# A nanobody against the toxin ParE1/3/4

The starting design is a nanobody (VHH) modelled against a helical face of toxin ParE1/3/4 from Hyphomicrobiales and the loops beside it. Every structure and binding outcome here comes from computation, and nothing has been measured.

Target: MRHIRWSTAAEADFDEIITFIAAANHVAAEKIEQLIEDRVDRLRDFPNLGRIGKPENTRELLIIGTPYFAVYILDSDPLVLRILHGAQRWPPTDPE

Starting design: QVQLVESGGGSVQAGGSLRLSCAASGTTSNIYLVGWFRQAPGKEREGVAALIPSSGGTYYADSVKGRFTVSLDNAKNTVYLQMNSLKPEDTALYYCAADLLVKDGDTKSGTWAYWGQGTQVTVSA

Backbone model:
């Protein structure tokens, strides 16, 4: 059975998303939290479920039921790099 | 809430073909992902192919890519696994499983919500 690994950046993204939503609607925040966890957990069985990503060697998993997607790399185990809103640019930094 | 019934298993010679069916009933509009799994004696269960009903996206394990095709018949709420060029190492008990768009308090996070009982595929040399 594969393990899902989360980078520090992905954990921070997740926390920021949930905190933002919870400020307005705690019930919605819990639902989104569950959906993100559940969708990412499917990578245990189907690690290639995400489409080929823009940066080399990355994949992107749409988290259906939310406006978010997970960016991950696939080695022996999936490593989630970021959780981003669909409107955000990726890569989000240099070169801008 | 969702029931899954596999069918179409059987015995074939290497190089042959079989089509498995996973008929879903119940609240099928709540299905996010259908996965086909297999387990051979003494081995761990492994994911073989998957389909997302809303988009039609399909995914395959490397060991079956090019030989197996997963598809959906929306009118029958049935997912098919077409297995071509079968090899003895494809011999296993095949299961379908479903995960949900919306989970309530009775469906645990991180698990596949529903499983079928399985259908046996045996490929002889």
């Amino acid at each position: 059975m594969r393990h899902i690994r989360w980078s520090t950046a992905a954990e921070a993204d997740f926390d920021e998303i949930i905190t933002f939503i919870a400020a307005a609607n705690h019930v919605a925040a819990e639902k989104i939290e569950q959906l993100i966890e559940d969708r990412v957990d499917r990578l245990r069985d189907f690690p290639n479920l995400g489409r080929i990503g823009k940066p080399e060697n990355t994949r992107e998993l749409l988290i259906i039921g939310t406006p978010y997607f997970a960016v991950y790399i696939l080695d022996s185990d999936p490593l989630v790099l970021r959780i981003l809103h669909g409107a955000q640019r990726w890569p989000p930094t240099d070169p801008e | 809430q969702v029931q899954l019934v596999e069918s179409g298993g059987g015995s074939v010679q290497a190089g042959g073909s079989l089509r498995l069916s996973c008929a879903a009933s119940g609240t099928t509009s709540n299905i996010y992902l259908v996965g086909w799994f297999r387990q051979a004696p003494g081995k761990e269960r492994e994911g073989v192919a998957a389909l997302i009903p809303s988009s039609g996206g399909t995914y395959y394990a490397d060991s079956v890519k090019g030989r197996f095709t997963v598809s959906l018949d929306n009118a029958k709420n049935t997912v098919y696994l077409q297995m071509n060029s079968l090899k003895p190492e494809d011999t296993a008990l095949y299961y379908c499983a479903a995960d949900l768009l919306v989970k309530d308090g009775d469906t645990k996070s991180g698990t596949w919500a529903y499983w079928g009982q399985g259908t046996q595929v045996t490929v002889s040399a």

Numbering runs sequentially along each chain, without an antibody scheme. The binder's CDR3 lies along target D38, R39 and R42. Binder F37, A50 and W112 gather around target F46, while CDR1 rests against target R39, R42, L49 and I64. All replacements are in the binder, and each mutant is compared with the working design, the best so far.

## CDR3 charges and the CDR2 edge

Is predicted binding enhanced by D99G+K103R? No, it is greatly diminished. In CDR3, D99 forms a salt bridge with target R42, and K103 with target D38. The mutant has no reliable pose. Arginine keeps the positive charge, so losing the aspartate is the likelier cause, though neither replacement is tested alone.

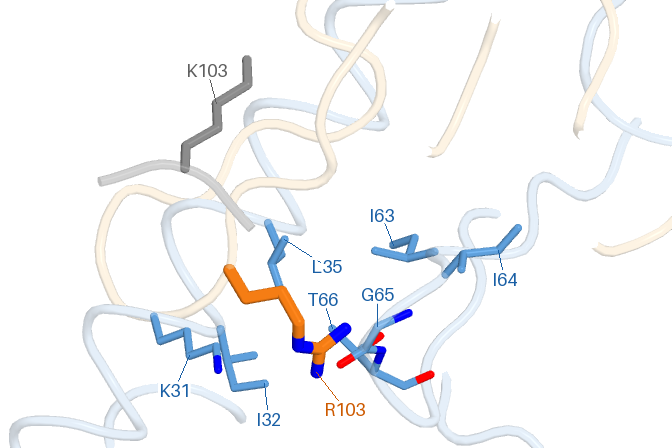
K103R laid onto the earlier design's pose near target K31, L35 and I64, with the old side chain gray, the new one orange and target residues blue. Only one of the repeated predictions is pictured each time, with dashes for its possible hydrogen bonds; the text follows the consensus of the predictions, so the two can differ.

Is I52T predicted to be better, worse or the same? About the same. In CDR2, I52 only grazes target L49 and I64, and the smaller threonine makes no lasting contact. That light hydrophobic touch seems to contribute little, and the starting design stays.

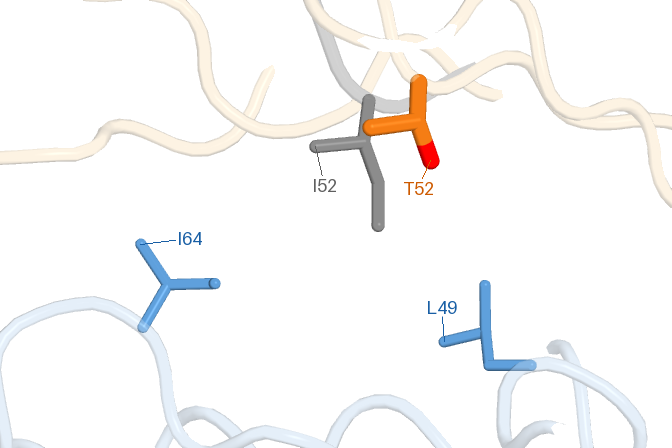
I52T beside target L49 and I64.

How does I52R+K103R bind in the model? More tightly, and it becomes the working design. R52 brushes target L49 and L61. R103 keeps the salt bridge to target D38 and adds packing and a hydrogen bond with target Q34, although binder G110 loses its backbone bond to target R42. Arginine's broad, hydrogen-bonding tip plausibly helps at 103, but the gain belongs to the pair.

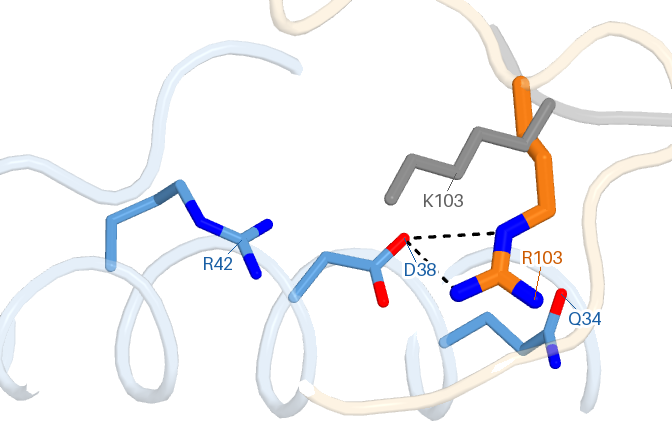
K103R with target Q34, D38 and R42.

## CDR1 and the aromatic contacts

Good or bad for predicted binding: Y32A+L33M? Very bad. In CDR1, Y32 lies against target R39 and I64, and L33 against target L49. With a stub replacing the ring and a flexible chain replacing the branched leucine, the mutant finds no dependable pose. Either replacement could be responsible.

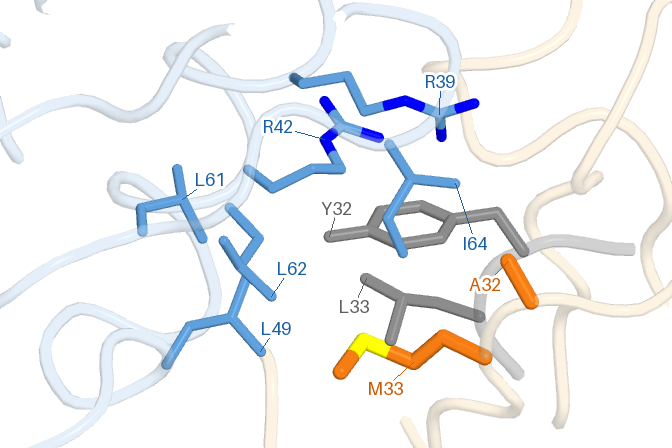
Y32A+L33M near target R39, R42, L49 and I64.

Y32I+W112K would impair predicted recognition of the target: true? True, and severely. I32 still contacts target R39 and I64, as the tyrosine does. In CDR3, however, lysine gives up W112's packing against target R42 and F46 and its hydrogen bond to target D45. The pose shifts, and binder L100 and L101 lose their backbone bonds to target R39. New contacts with target K31, D38 and R39 do not compensate. Losing the tryptophan looks the likelier cause, though it is not isolated.

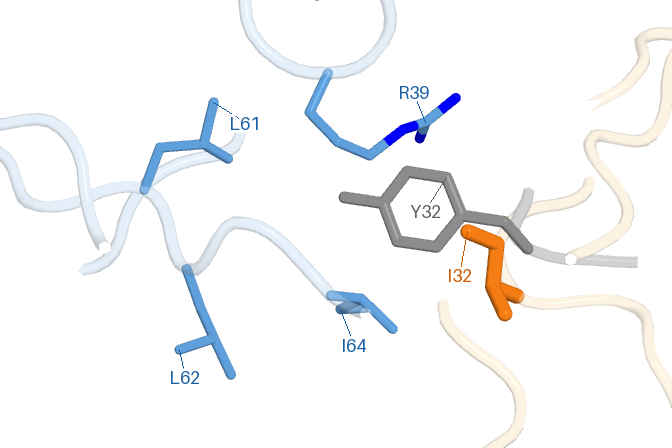
Y32I near target R39, L61 and I64.

## CDR3 along the target helix

Does L101I undermine the working design's predicted binding? Yes, it does. Both leucine and isoleucine hydrogen-bond to target R39 through the backbone, and binder G110 even gains a backbone bond to target D38. The contacts do not explain the decline.

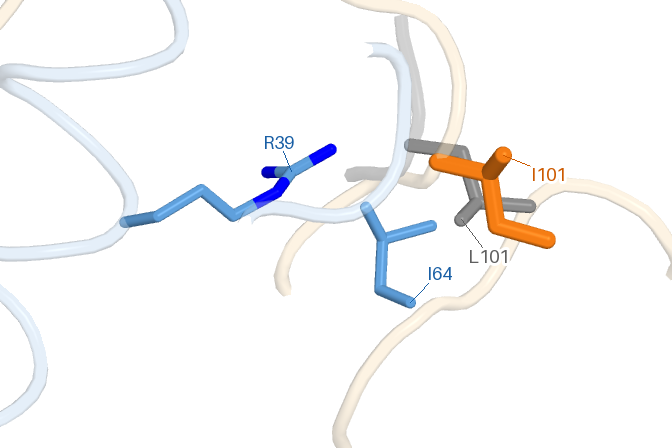
L101I near target R39 and I64.

Is computed binding enhanced by L101D? No, it is diminished. The backbone bond to target R39 survives, but the aspartate forms no salt bridge with that arginine. Binder S109 gains a hydrogen bond to target D38, while binder R103 loses its packing against target Q34. Since isoleucine also falls short, leucine's particular shape may support the loop.

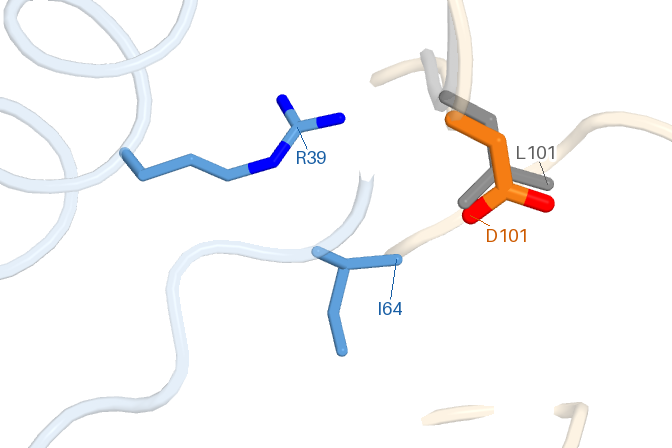
L101D near target R39 and I64.

Is L101I+S109G expected to be better, worse or the same? Worse. I101 keeps the backbone bond to target R39. S109 has no persistent target contact in the working design, and glycine merely skims target Q34 and D38. Its added flexibility does not rescue the isoleucine.

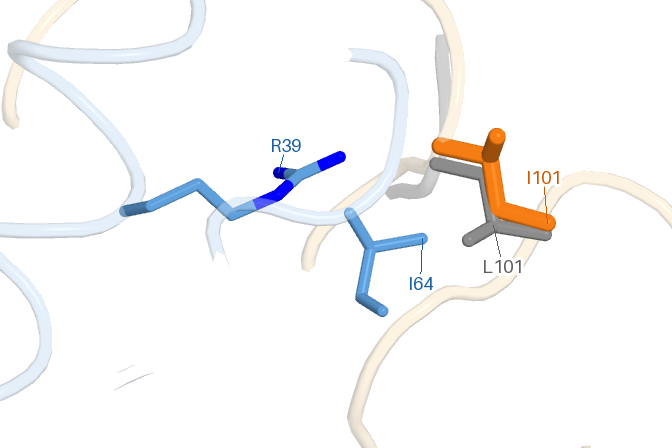
L101I in the double mutant, near target R39 and I64.

How does T111E compare in modelled binding? It binds more tightly and joins I52R+K103R in the working design. T111 bonds to target R42 through its backbone. E111 touches that arginine only lightly, and neighbouring binder G110 regains its own backbone bond to it. A negative charge near R42 may be favorable, but no salt bridge appears.

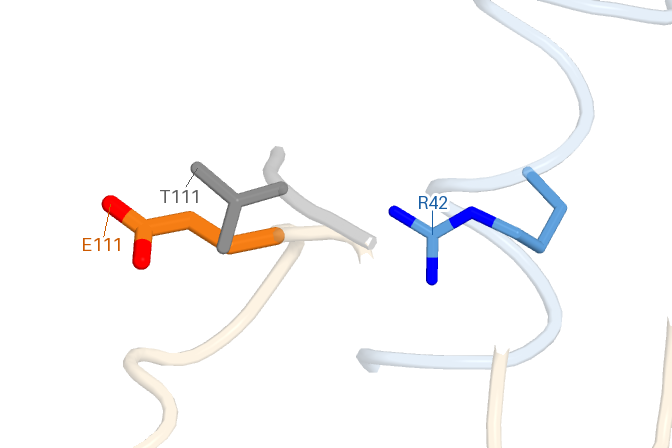
T111E beside target R42.

Good or bad for predicted binding: L101I, now with E111 present? Very bad. The backbone bond to target R39 again persists, leaving the drop unexplained by contacts. Isoleucine branches closer to the backbone than leucine, which may suit this loop poorly.

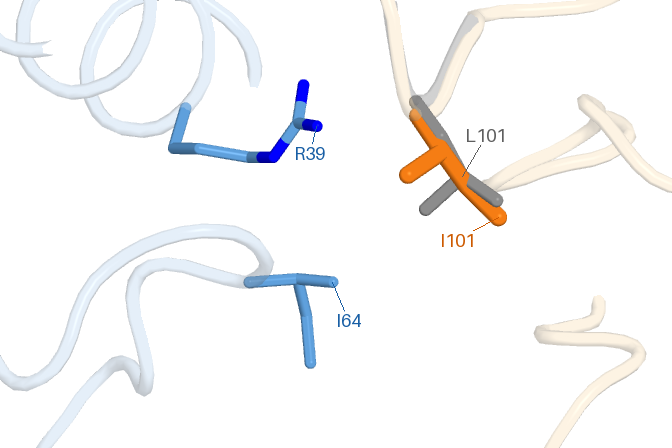
L101I in the design carrying E111, near target R39 and I64.

## Around target L49 and I64

L33N would impair predicted recognition: true? True, and heavily. L33 nestles against target R42 and L49, whereas the asparagine mutant has no trustworthy pose. A polar amide is probably a poor partner for a leucine and the hydrocarbon stem of an arginine.

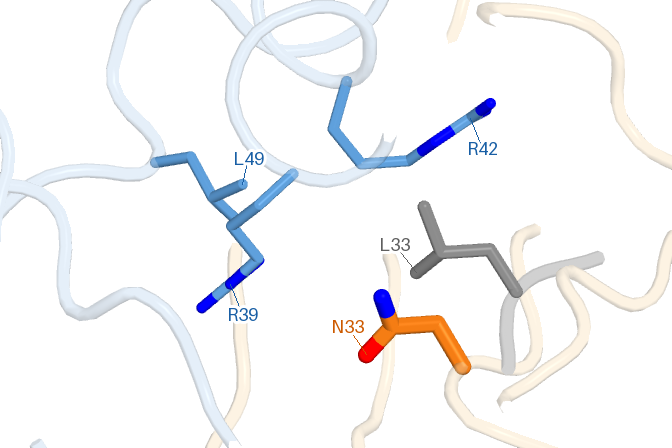
L33N near target R39, R42 and L49.

Does R52V undermine predicted binding? Yes, badly. R52 just reaches target L49, and valine just reaches target I64. Such faint contacts do not account for so large a loss. Arginine's length or charge may matter in a way they do not reveal.

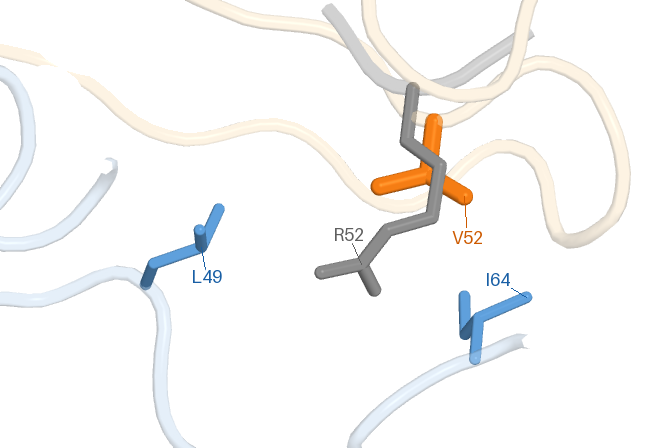
R52V beside target L49 and I64.

Is predicted binding enhanced by Y32R? No, it is sharply diminished. Y32 leans on target R39 and I64, and with arginine there the model cannot settle on a pose. Repulsion from target R39 and nearby R42 is a reasonable inference.

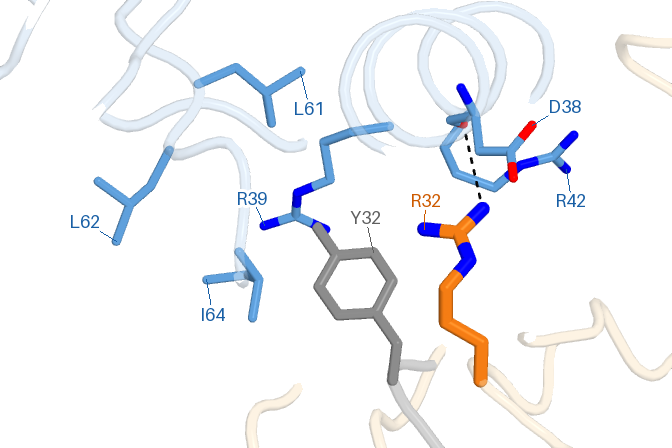
Y32R near target R39, R42 and I64.

## The loops around target D38 and R39

Is L100I predicted to be better, worse or the same? Worse. This CDR3 position keeps its backbone bond to target R39, and binder S109 gains a hydrogen bond to target D38. The contacts offer no explanation, although early branching may disturb the loop, as suspected at 101.

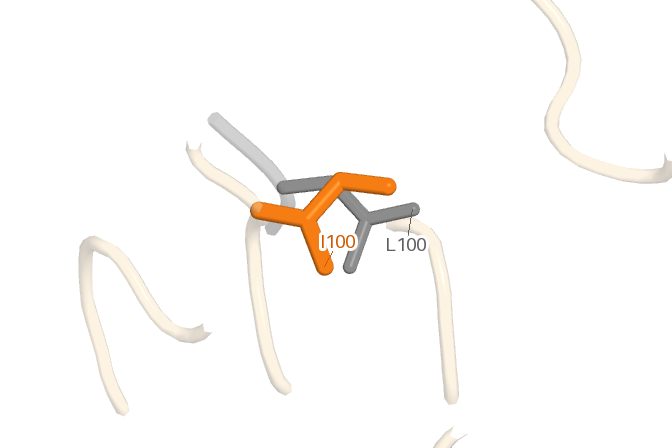
L100I, with no target residue close enough to be drawn.

How does R52L+R103E bind in the model? Far more weakly. L52 loses the arginine's light touch on target L49. E103 gives up the packing against target Q34 and turns the salt bridge with target D38 into a meeting of like charges. That repulsion probably hurts, but R52V shows that losing R52 can be costly by itself.

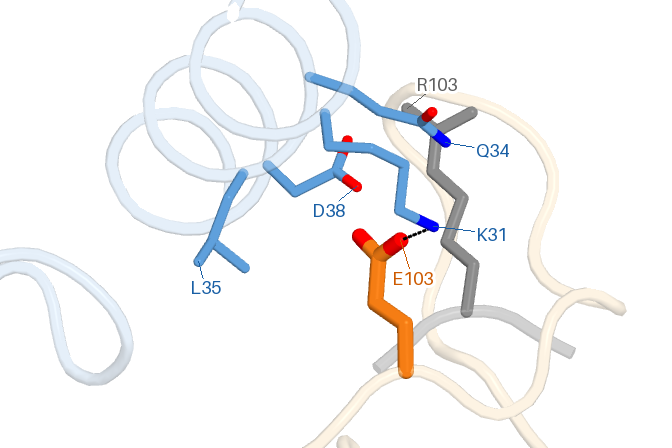
R103E near target K31, Q34 and D38.

Good or bad for predicted binding: Y32N? Good, and it enters the working design. Where tyrosine presses against target R39 and I64, asparagine only brushes them, so contacts alone do not explain the gain. A compact, uncharged polar group may fit beside R39 more easily than a ring or another arginine.

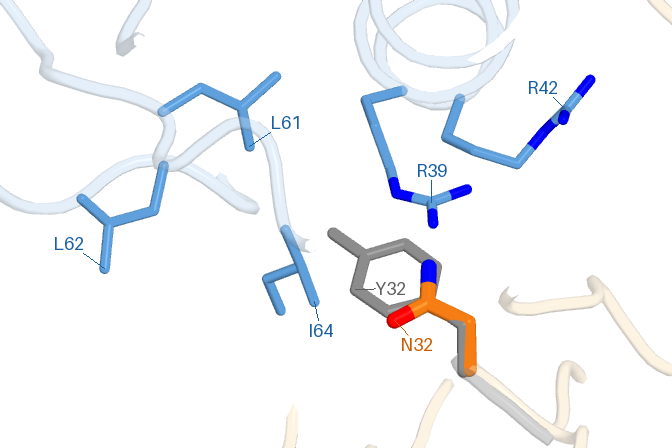
Y32N near target R39, R42 and I64.

## What this target wants from a binder

The best design overall carries Y32N+I52R+K103R+T111E. It is predicted to bind far better than the starting design, with a confidently modelled interface.

Final design: QVQLVESGGGSVQAGGSLRLSCAASGTTSNINLVGWFRQAPGKEREGVAALRPSSGGTYYADSVKGRFTVSLDNAKNTVYLQMNSLKPEDTALYYCAADLLVRDGDTKSGEWAYWGQGTQVTVSA

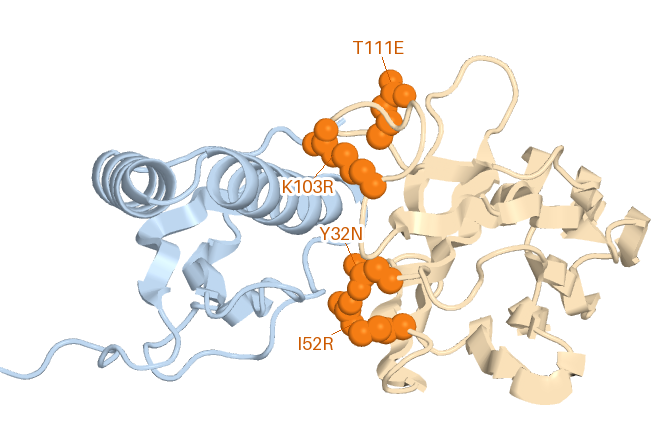
The final complex, with the target pale blue, the binder pale orange and side chains that differ from the start as orange spheres.

The predictions favor a CDR3 that complements the target helix's charges. Binder D99 pairs with target R42, binder R103 reaches target D38 and Q34, and glutamate at binder 111 sits near R42. The backbones of binder L100 and L101 hold target R39, and that of G110 holds target R42.

Beside these lies a hydrophobic patch. Binder W112, F37 and A50 cover target F46, with W112 also bonding to target D45, while binder L33 and Y59 cover target L49. Binder E44 and Y60 add hydrogen bonds to target M1 and N48. Of these patch and rim positions, only 33 and 112 are varied.

At the binder's edges, the predictions favor asparagine at 32 and arginine at 52, despite their light contacts. They disfavor arginine at 32, asparagine at 33, valine at 52, isoleucine at 100 or 101, and aspartate at 101. Removing D99 or W112, or reversing the charge at 103, also looks risky, though each is seen only alongside another replacement.